The binder in this example covers a patch where one strand and one helix of the target lie side by side. The target is an AsnC family transcriptional regulator from Sphingomonadaceae, a member of a widespread family of prokaryotic DNA-binding proteins; the chain shown may be a single domain of it.

Target sequence: MMQRFFIFVQAATGKASELGVAIAKSRISYIKDISSISGKWDLLLRVEIDGRRDVSQDVISQLFRFPNIVKTKTVVAYAVYDPADYTLEDDFD

The binder is a nanobody, a single antibody domain that reaches its target mainly through three loops, CDR1 to CDR3. Both chains are numbered sequentially from their first residue.

Starting binder, the first reference: QVQLVESGGGLVQAGGSLRLSCAASGFDDDDYNSYWYRQAPGKEREWVAAILGLNGITEYADSVKGRFTISRDNAKNTVYLQMNSLKPEDTAVYYCYVEDDGHYWGQGTQVTVSA

Computed backbone of the complex, before any changes:
């Protein structure tokens, strides 16, 4: 079962573009795309990872090597709609 | 000012147990992710366990799975690491890390497991 996370990243002043490229080149597994976003955060990483693996080890811990990251926020995402897995009538929580 | 204070370390015989605490203060937001890392002398810091978000999703490194349990008391703003069946290779300084406004690390607490 695939798990989805979004990681918001704030870059050092003036370094957002350089940081986004560095993360993309680093071959951190499971980062599916990187977006530049508006607001107080600079980048958004979309992460999809097999539920038998650990986002903390395989993604989040790997981000420590980037000195231009000022802060991050990792959010667990659950699908509201997926045509292959439509379960709105089955109240899970 | 954000502060993280670890406690609960010490000397214990192999097979024993310890409970580490990480008390957090100075946060404006209580929706944060907490992690335990450890570092043995001459080695790189390694991830041990995580508790993610208010829903409390937990993750564990393979080397500690089934022996360590991470938990959170939200009322006390405190994260715990219950360490059971300790082995000499668990000897390290244990660090609390919180993902929030910056990279916040505690000072570390020493855990020593004697054979």
């Amino acid at each position: 079962m695939m798990q989805r996370f979004f990681i918001f990243v704030q870059a050092a002043t003036g370094k957002a573009s350089e940081l986004g490229v560095a993360i993309a080149k680093s071959r951190i597994s499971y980062i599916k795309d990187i977006s530049s976003i508006s607001g107080k955060w600079d980048l958004l990483l979309r992460v999809e990872i097999d539920g038998r693996r650990d986002v903390s080890q395989d993604v989040i811990s790997q981000l420590f090597r980037f000195p231009n990251i000022v802060k991050t926020k990792t959010v667990v995402a659950y699908a509201v709609y997926d045509p292959a897995d439509y379960t709105l009538e089955d109240d899970f929580d | 000012q954000v502060q993280l204070v670890e406690s609960g370390g010490g000397l214990v015989q192999a097979g024993g147990s310890l409970r580490l605490s990480c008390a957090a203060s100075g946060f404006d937001d209580d929706d944060y992710n907490s992690y335990w890392y450890r570092q043995a002398p001459g080695k790189e810091r390694e991830w041990v366990a995580a508790i993610l978000g208010l829903n409390g999703i937990t993750e564990y490194a393979d080397s500690v799975k089934g022996r360590f349990t991470i938990s959170r008391d939200n009322a006390k703003n405190t994260v715990y690491l219950q360490m059971n069946s300790l082995k000499p290779e668990d000897t390290a300084v244990y660090y609390c890390y919180v993902e929030d406004d910056g990279h916040y690390w505690g000072q570390g607490t020493q855990v020593t497991v004697s054979a």

On the target, the strand residues K71, T72, K73 and T74 offer positive charge and hydrogen-bonding groups, with the greasy V76 further along. The helix contributes S56, I60, S61 and F64, and D54 sits in the loop just before it. On the binder, N33 and E99 hydrogen-bond to the strand, while D31 and D101 form salt bridges with K73 and K71. Y35 and E59 meet the helix, and Y37, Y97, H103 and W105 gather around F64.

Every structure and every statement about binding here is computed, not measured in a laboratory. Each mutant is compared with the reference, the best design so far, and replaces it only if predicted to bind better.

## N33->F

N33, in CDR1, uses its side chain to hydrogen-bond to the backbone of target T74. The mutation N33->F puts a large aromatic ring there instead.

Predicted binding is reduced, and the reference stays. F33 lies against T74, V75 and V76 in the model, but the hydrogen bond is gone. The likely reason is that phenylalanine has no polar side-chain group with which to replace it, and the added greasy contact does not make up the difference.

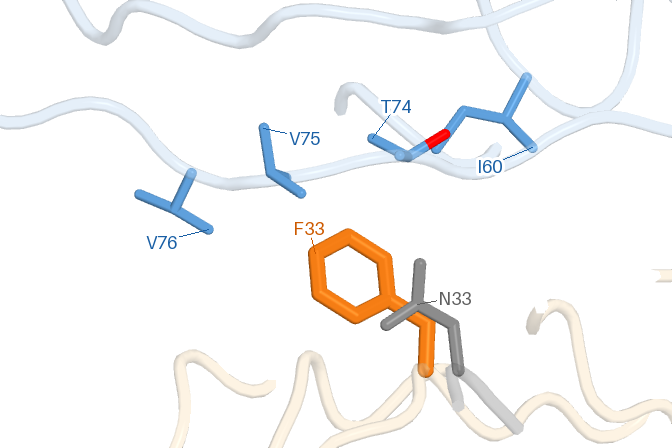
N33->F, with the old side chain in gray, the new one in orange and target residues I60, T74, V75 and V76 in blue. These views use one predicted model apiece and draw its polar contacts as dashes; the text follows the consensus of the predictions, so the two can differ.

## E99->F

E99, in CDR3, hydrogen-bonds to T72 and T74 of the target, including the backbone of T74, and rests against T72, K73 and T74. The mutation E99->F trades its negative charge for an aromatic ring.

This mutant is predicted to bind much worse, so the reference is kept. The model does not settle on a reliable placement, and no new contacts can be read from it. Phenylalanine's side chain can neither form those hydrogen bonds nor offer charge to the nearby lysines, which probably accounts for the loss.

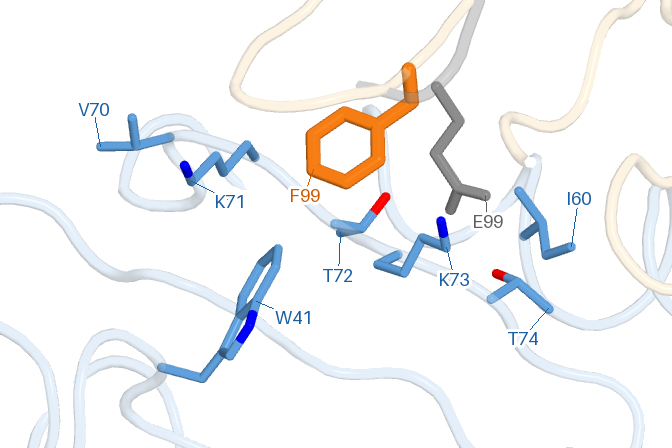
E99->F laid onto the reference's pose, with target residues including K71, T72, K73 and T74.

## Y35->K

Y35, in CDR1, lays its ring against S56 and I60 on the target helix. The mutation Y35->K replaces the ring with a flexible, positively charged chain.

Predicted binding falls sharply, and the reference is unchanged. Where K35 would sit remains unclear. A plausible reason is that a charged side chain is a poor partner for the greasy I60.

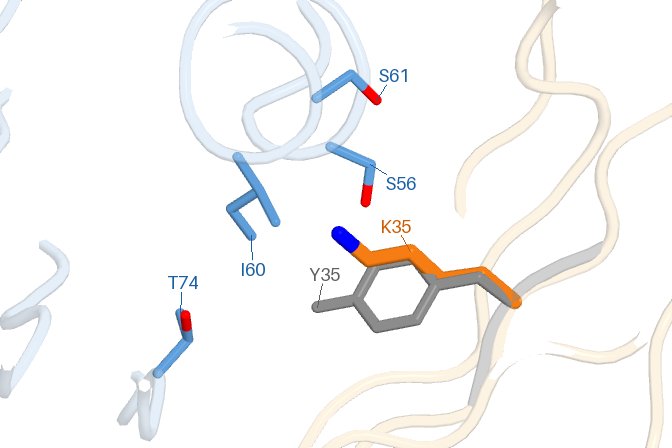
Y35->K laid onto the reference's pose, with target residues S56, I60, S61 and T74.

## E59->H

E59, in CDR2, hydrogen-bonds to the S56 side chain and to the backbone of V55 and S56. It also lies against D54, a residue of like charge. The mutation E59->H removes the binder's negative charge at this spot.

Despite the relief of that like-charge contact, the mutant is predicted to bind far worse, and the reference stays. The new side chain has no dependable position in the model. Histidine differs from glutamate in both shape and charge, so it probably cannot reproduce the same set of hydrogen bonds.

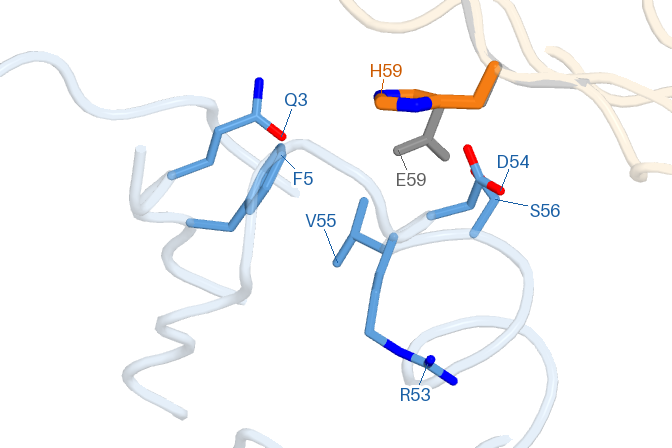
E59->H laid onto the reference's pose, with target residues including D54, V55 and S56.

## D100->R

D100, in CDR3, only grazes K71 and T72 of the target. The mutation D100->R reverses its charge.

Predicted binding is reduced, though less severely than in the preceding mutant, and the reference is retained. The model gives no trustworthy contacts for R100. Repulsion is the likely problem, since arginine brings positive charge towards a strand that already carries K71 and K73.

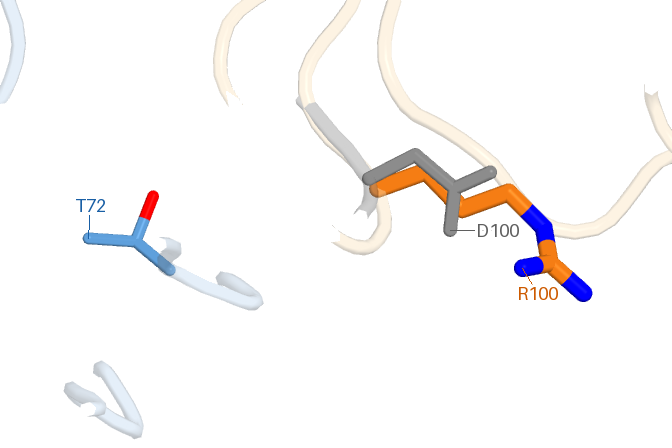
D100->R, with target residue T72.

## Y35->N

Y35 is mutated again, with the same contacts to S56 and I60 at stake. This time Y35->N supplies a small, polar, uncharged side chain.

The mutant is predicted to bind far worse, and the reference does not change. N35 cannot be placed reliably. Asparagine is too small and too polar to cover I60 as tyrosine does, so the loss probably reflects the missing ring and not only the charge that lysine brought.

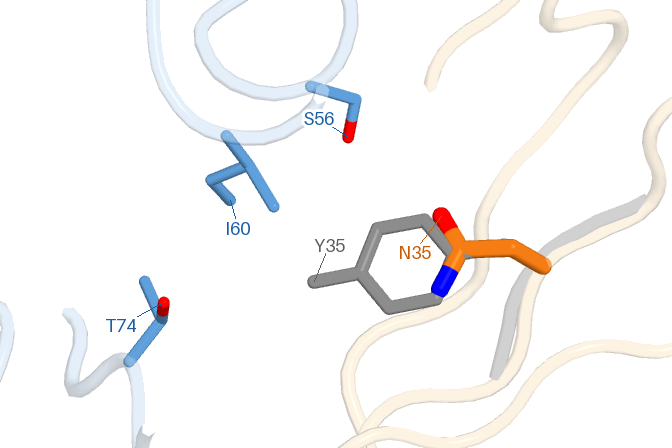
Y35->N laid onto the reference's pose, with target residues S56, I60 and T74.

## L52->W

L52, in CDR2, lightly brushes F5, V55 and S56 of the target. The mutation L52->W keeps a greasy character but adds considerable bulk.

Predicted binding drops steeply, leaving the reference in place. No clear position emerges for W52. Size is the likely culprit, because a large double ring needs room that this part of the interface may not have.

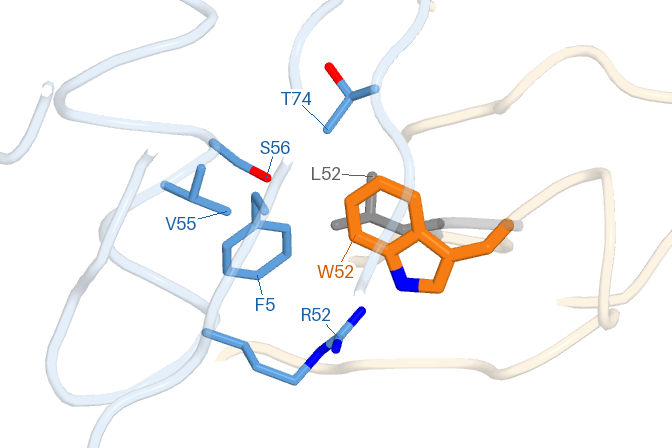
L52->W, with target residues F5, R52, V55, S56 and T74.

## H103->N

H103, in CDR3, lies against F64 on the target helix. The mutation H103->N exchanges its ring for a smaller polar side chain.

This mutant is predicted to bind better and becomes the new reference. N103 leaves F64 and turns up beside K71, with hydrogen bonds to T72 through both that residue's side chain and its backbone. A compact polar group probably suits this polar stretch of strand.

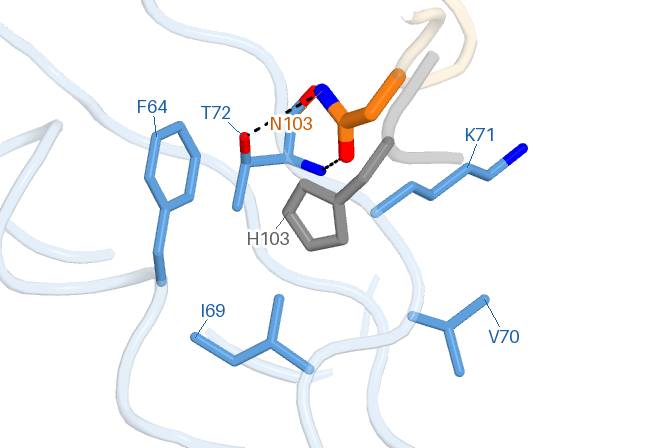
H103->N, with target residues F64, I69, V70, K71 and T72.

## L52->I

In the new reference, L52 still makes only light contact, now with F5, V55, S56 and V76. The mutation L52->I keeps the size and greasiness but moves the branch point closer to the backbone.

Predicted binding is improved, so L52->I joins H103->N in the reference. The contacts hardly change: I52 grazes V55, S56 and V76 and no longer reaches F5. They do not explain the gain, although the altered shape may simply fit better.

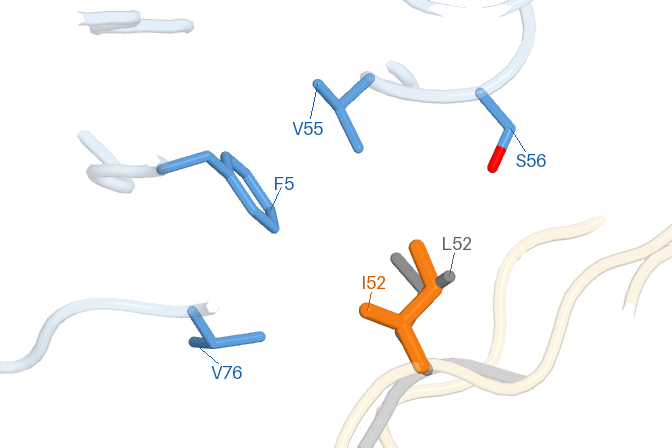
L52->I, with target residues F5, V55, S56 and V76.

## E59->Y

E59 keeps its hydrogen bonds to S56 and to the backbone of V55 and S56, with D54 still close by. The mutation E59->Y brings in a bulky ring that retains a polar group.

The mutant is predicted to bind far worse, and the reference stands. Y59 has no reliable placement. Some hydrogen-bonding ability remains in tyrosine, so the larger, differently shaped side chain is the more likely obstacle.

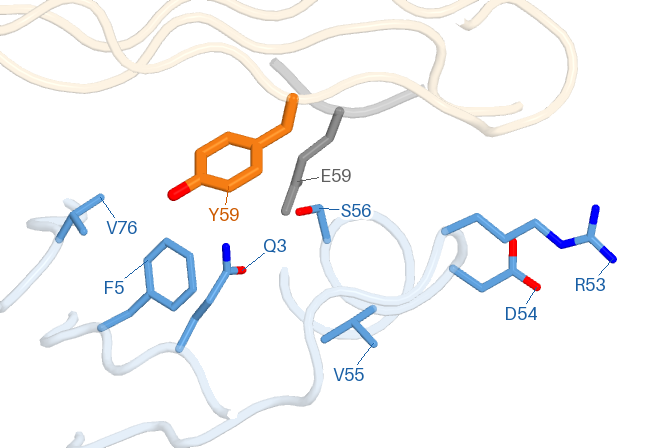
E59->Y, with target residues including D54, V55, S56 and V76.

## E59->L

At the same position, E59->L offers a side chain closer to glutamate in size but entirely greasy. The contacts at risk are those just described.

Again predicted binding is strongly reduced, and the reference is kept. The model leaves the position of L59 open. Leucine's side chain cannot hydrogen-bond at all, which probably leaves the polar groups of V55 and S56 without their partner.

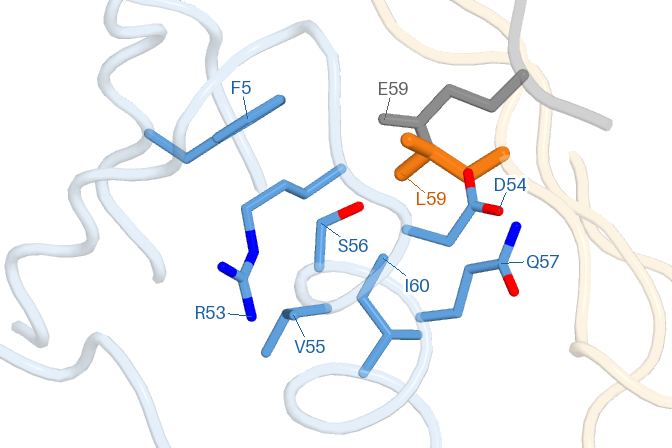
E59->L, with target residues including D54, V55, S56 and I60.

## D100->F

D100 now skims T72 and K73. The mutation D100->F replaces its charge with an aromatic ring.

Predicted binding is improved, and this mutant becomes the reference. F100 itself scarcely meets K73. Elsewhere, D31 gains a salt bridge with K73 while D101 loses one with K40 of the target. These contacts do not clearly account for the improvement, but phenylalanine does at least avoid the positive charge that arginine carried at this position.

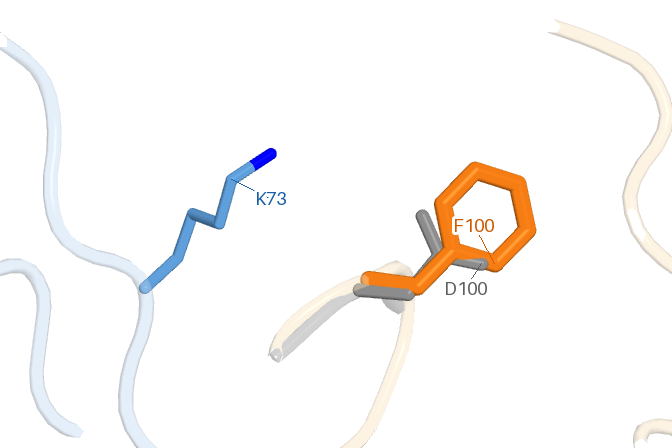
D100->F, with target residue K73.

## N55->G

N55, in CDR2, has no lasting contact with the target. The mutation N55->G removes its side chain altogether.

Predicted binding is essentially unchanged, and the reference is not replaced. G55 touches nothing on the target either, so a neutral result is what one would expect.

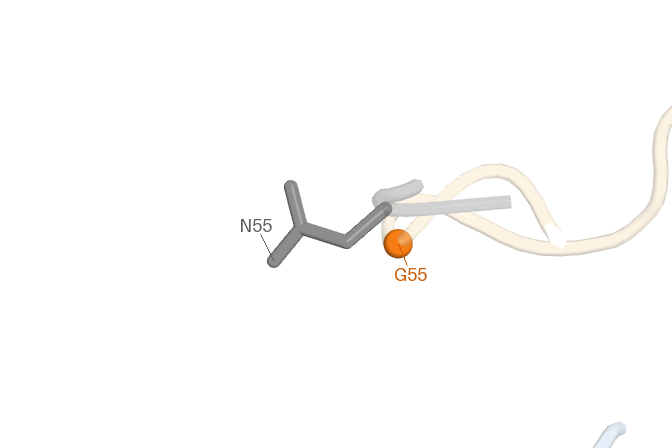
N55->G, with no target residue close enough to be drawn.

## I52->R

I52, introduced earlier, lies against V76 in the current reference. The mutation I52->R places a long, positively charged side chain there.

The mutant is predicted to bind much worse, and I52 stays in the reference. R52 has no well-defined place in the model. Charge beside the greasy V76 is probably unfavorable, and arginine is also larger than isoleucine.

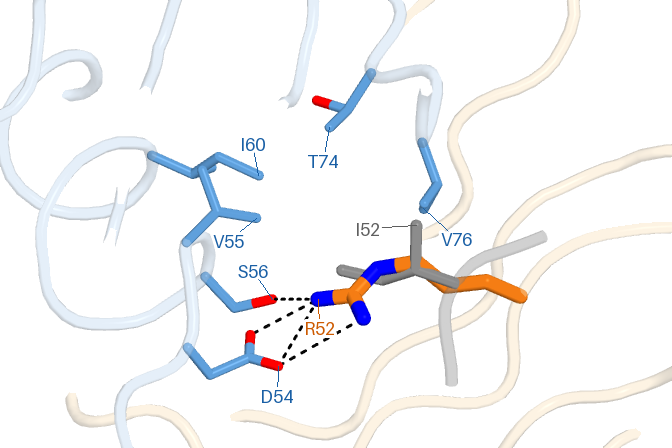
I52->R, with target residues D54, V55, S56, I60, T74 and V76.

## N103->H

N103 rests against K71 and hydrogen-bonds to the backbone of T72. The mutation N103->H restores the starting residue, now alongside I52 and F100.

Predicted binding is strongly reduced, and the reference keeps N103. Yet H103 retains both contacts and adds a hydrogen bond to the T72 side chain, while E99 also settles against T72. The contacts therefore do not explain the loss; the larger histidine ring may carry a cost that they do not show.

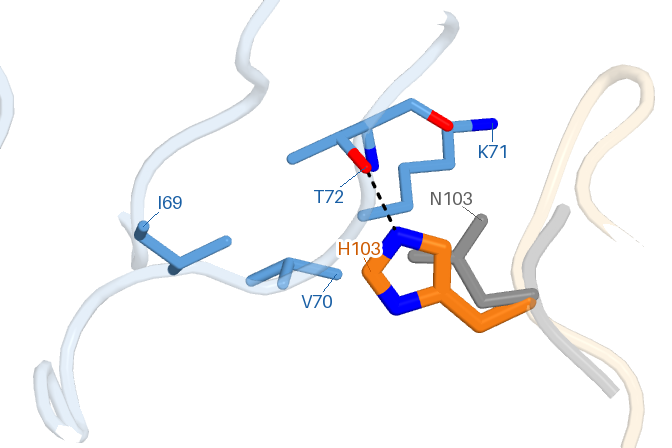
N103->H, with target residues I69, V70, K71 and T72.

## A50->L

A50, in CDR2, is a small residue that just reaches S56. The mutation A50->L enlarges it while keeping it greasy.

This mutant is predicted to bind far worse, and the reference remains. L50 finds no dependable position. Crowding is the likely reason, as the two residues differ mainly in size.

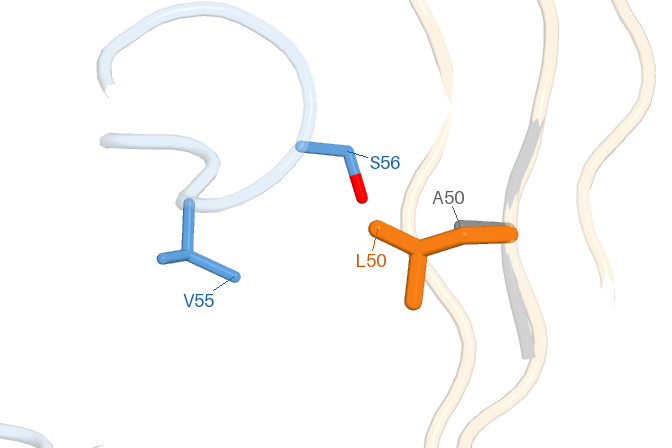
A50->L laid onto the reference's pose, with target residues V55 and S56.

## E99->W

E99 still hydrogen-bonds to T72 and T74 and lies against K73 and T74. The mutation E99->W substitutes the largest aromatic side chain.

Predicted binding falls heavily, and the reference is unaltered. W99 cannot be placed with any assurance. As with phenylalanine, the negative charge is lost, and tryptophan's bulk probably makes matters harder.

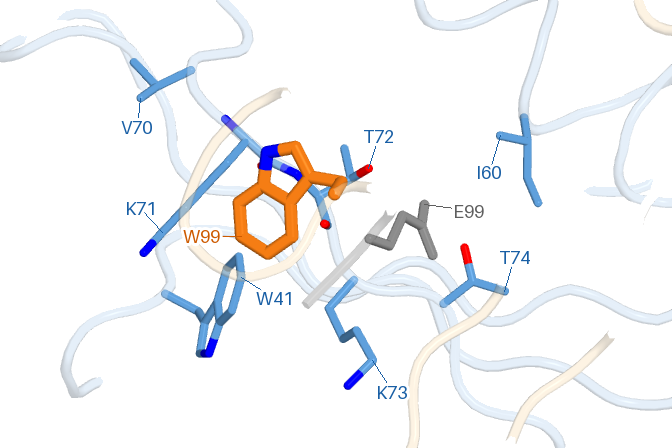
E99->W laid onto the reference's pose, with target residues including K71, T72, K73 and T74.

## D28->T

D28, in CDR1, makes no steady contact with the target. The mutation D28->T exchanges its charge for a small polar group.

Predicted binding is about the same, so the reference is left as it is. T28 also stays clear of the target, which fits the lack of effect.

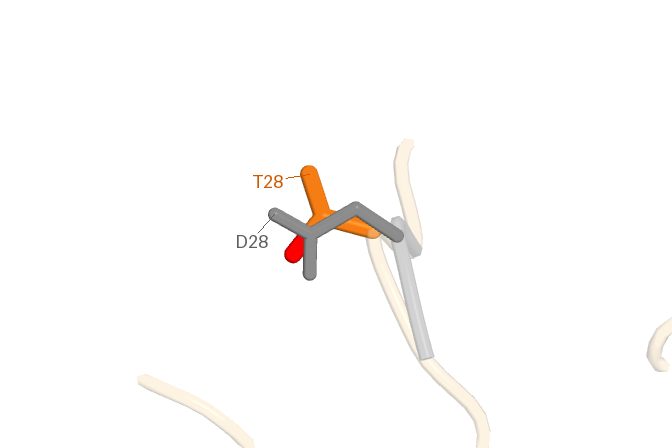
D28->T, with no target residue close enough to be drawn.

## E99->Q

E99 is tested once more, with its contacts to T72, K73 and T74 intact in the reference. The mutation E99->Q nearly preserves size and polarity but removes the negative charge.

The mutant is predicted to bind far worse, and the reference keeps E99. Q99 has no reliable placement. Since glutamine can still hydrogen-bond, the missing charge is the likeliest reason, in keeping with the lysines nearby.

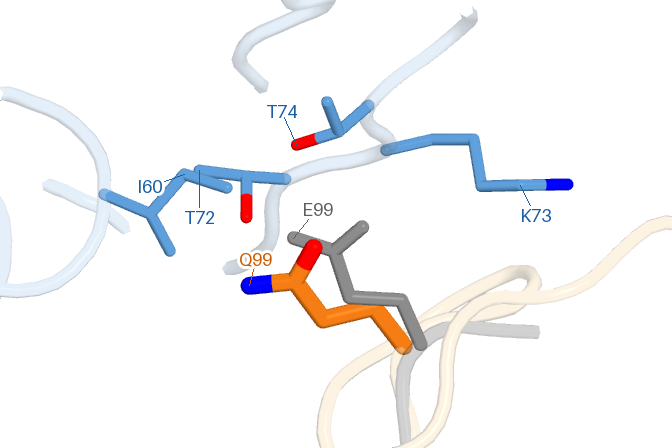
E99->Q laid onto the reference's pose, with target residues I60, T72, K73 and T74.

## The final reference

The best design carries H103->N, L52->I and D100->F, and is predicted to bind far better than the starting binder.

Final binder sequence: QVQLVESGGGLVQAGGSLRLSCAASGFDDDDYNSYWYRQAPGKEREWVAAIIGLNGITEYADSVKGRFTISRDNAKNTVYLQMNSLKPEDTAVYYCYVEFDGNYWGQGTQVTVSA

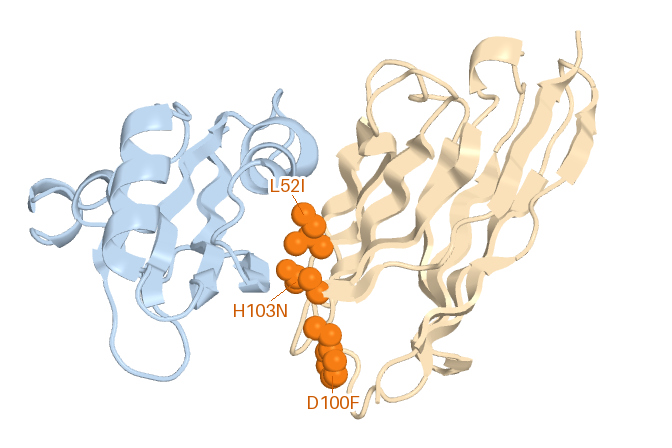
The whole final complex, with the target in pale blue, the binder in pale orange and the side chains that differ from the start as orange spheres.

## What this target wants from a binder

Along the strand, the predictions favor a negatively charged residue at position 99, where phenylalanine, tryptophan and even glutamine all do far worse. Position 33 favors a polar side chain that can hydrogen-bond to T74 over a greasy ring. Position 103 favors the small, polar asparagine over histidine, in two different backgrounds. At position 100, phenylalanine is preferred to aspartate for reasons the contacts leave open, while arginine does worse, a caution against adding positive charge near K71 and K73.

Facing the helix, position 35 wants its tyrosine ring against S56 and I60; neither lysine nor asparagine will do. Position 59 wants glutamate, whose hydrogen bonds to V55 and S56 appear to outweigh its closeness to D54. Position 52 favors a mid-sized greasy side chain near V76, with isoleucine ahead of leucine and both tryptophan and arginine poor. Position 50 should stay small.

Y37, W47, Y97 and W105 also touch the helix or the loop before it, but none was varied, so their importance is inferred from contacts alone. Positions 28 and 55 lie outside the contact area, and the one mutation tried at each makes little predicted difference. Overall, the predictions favor keeping the charged and hydrogen-bonding anchors, matching greasy side chains to the space available, and avoiding bulk or positive charge where the interface is already close.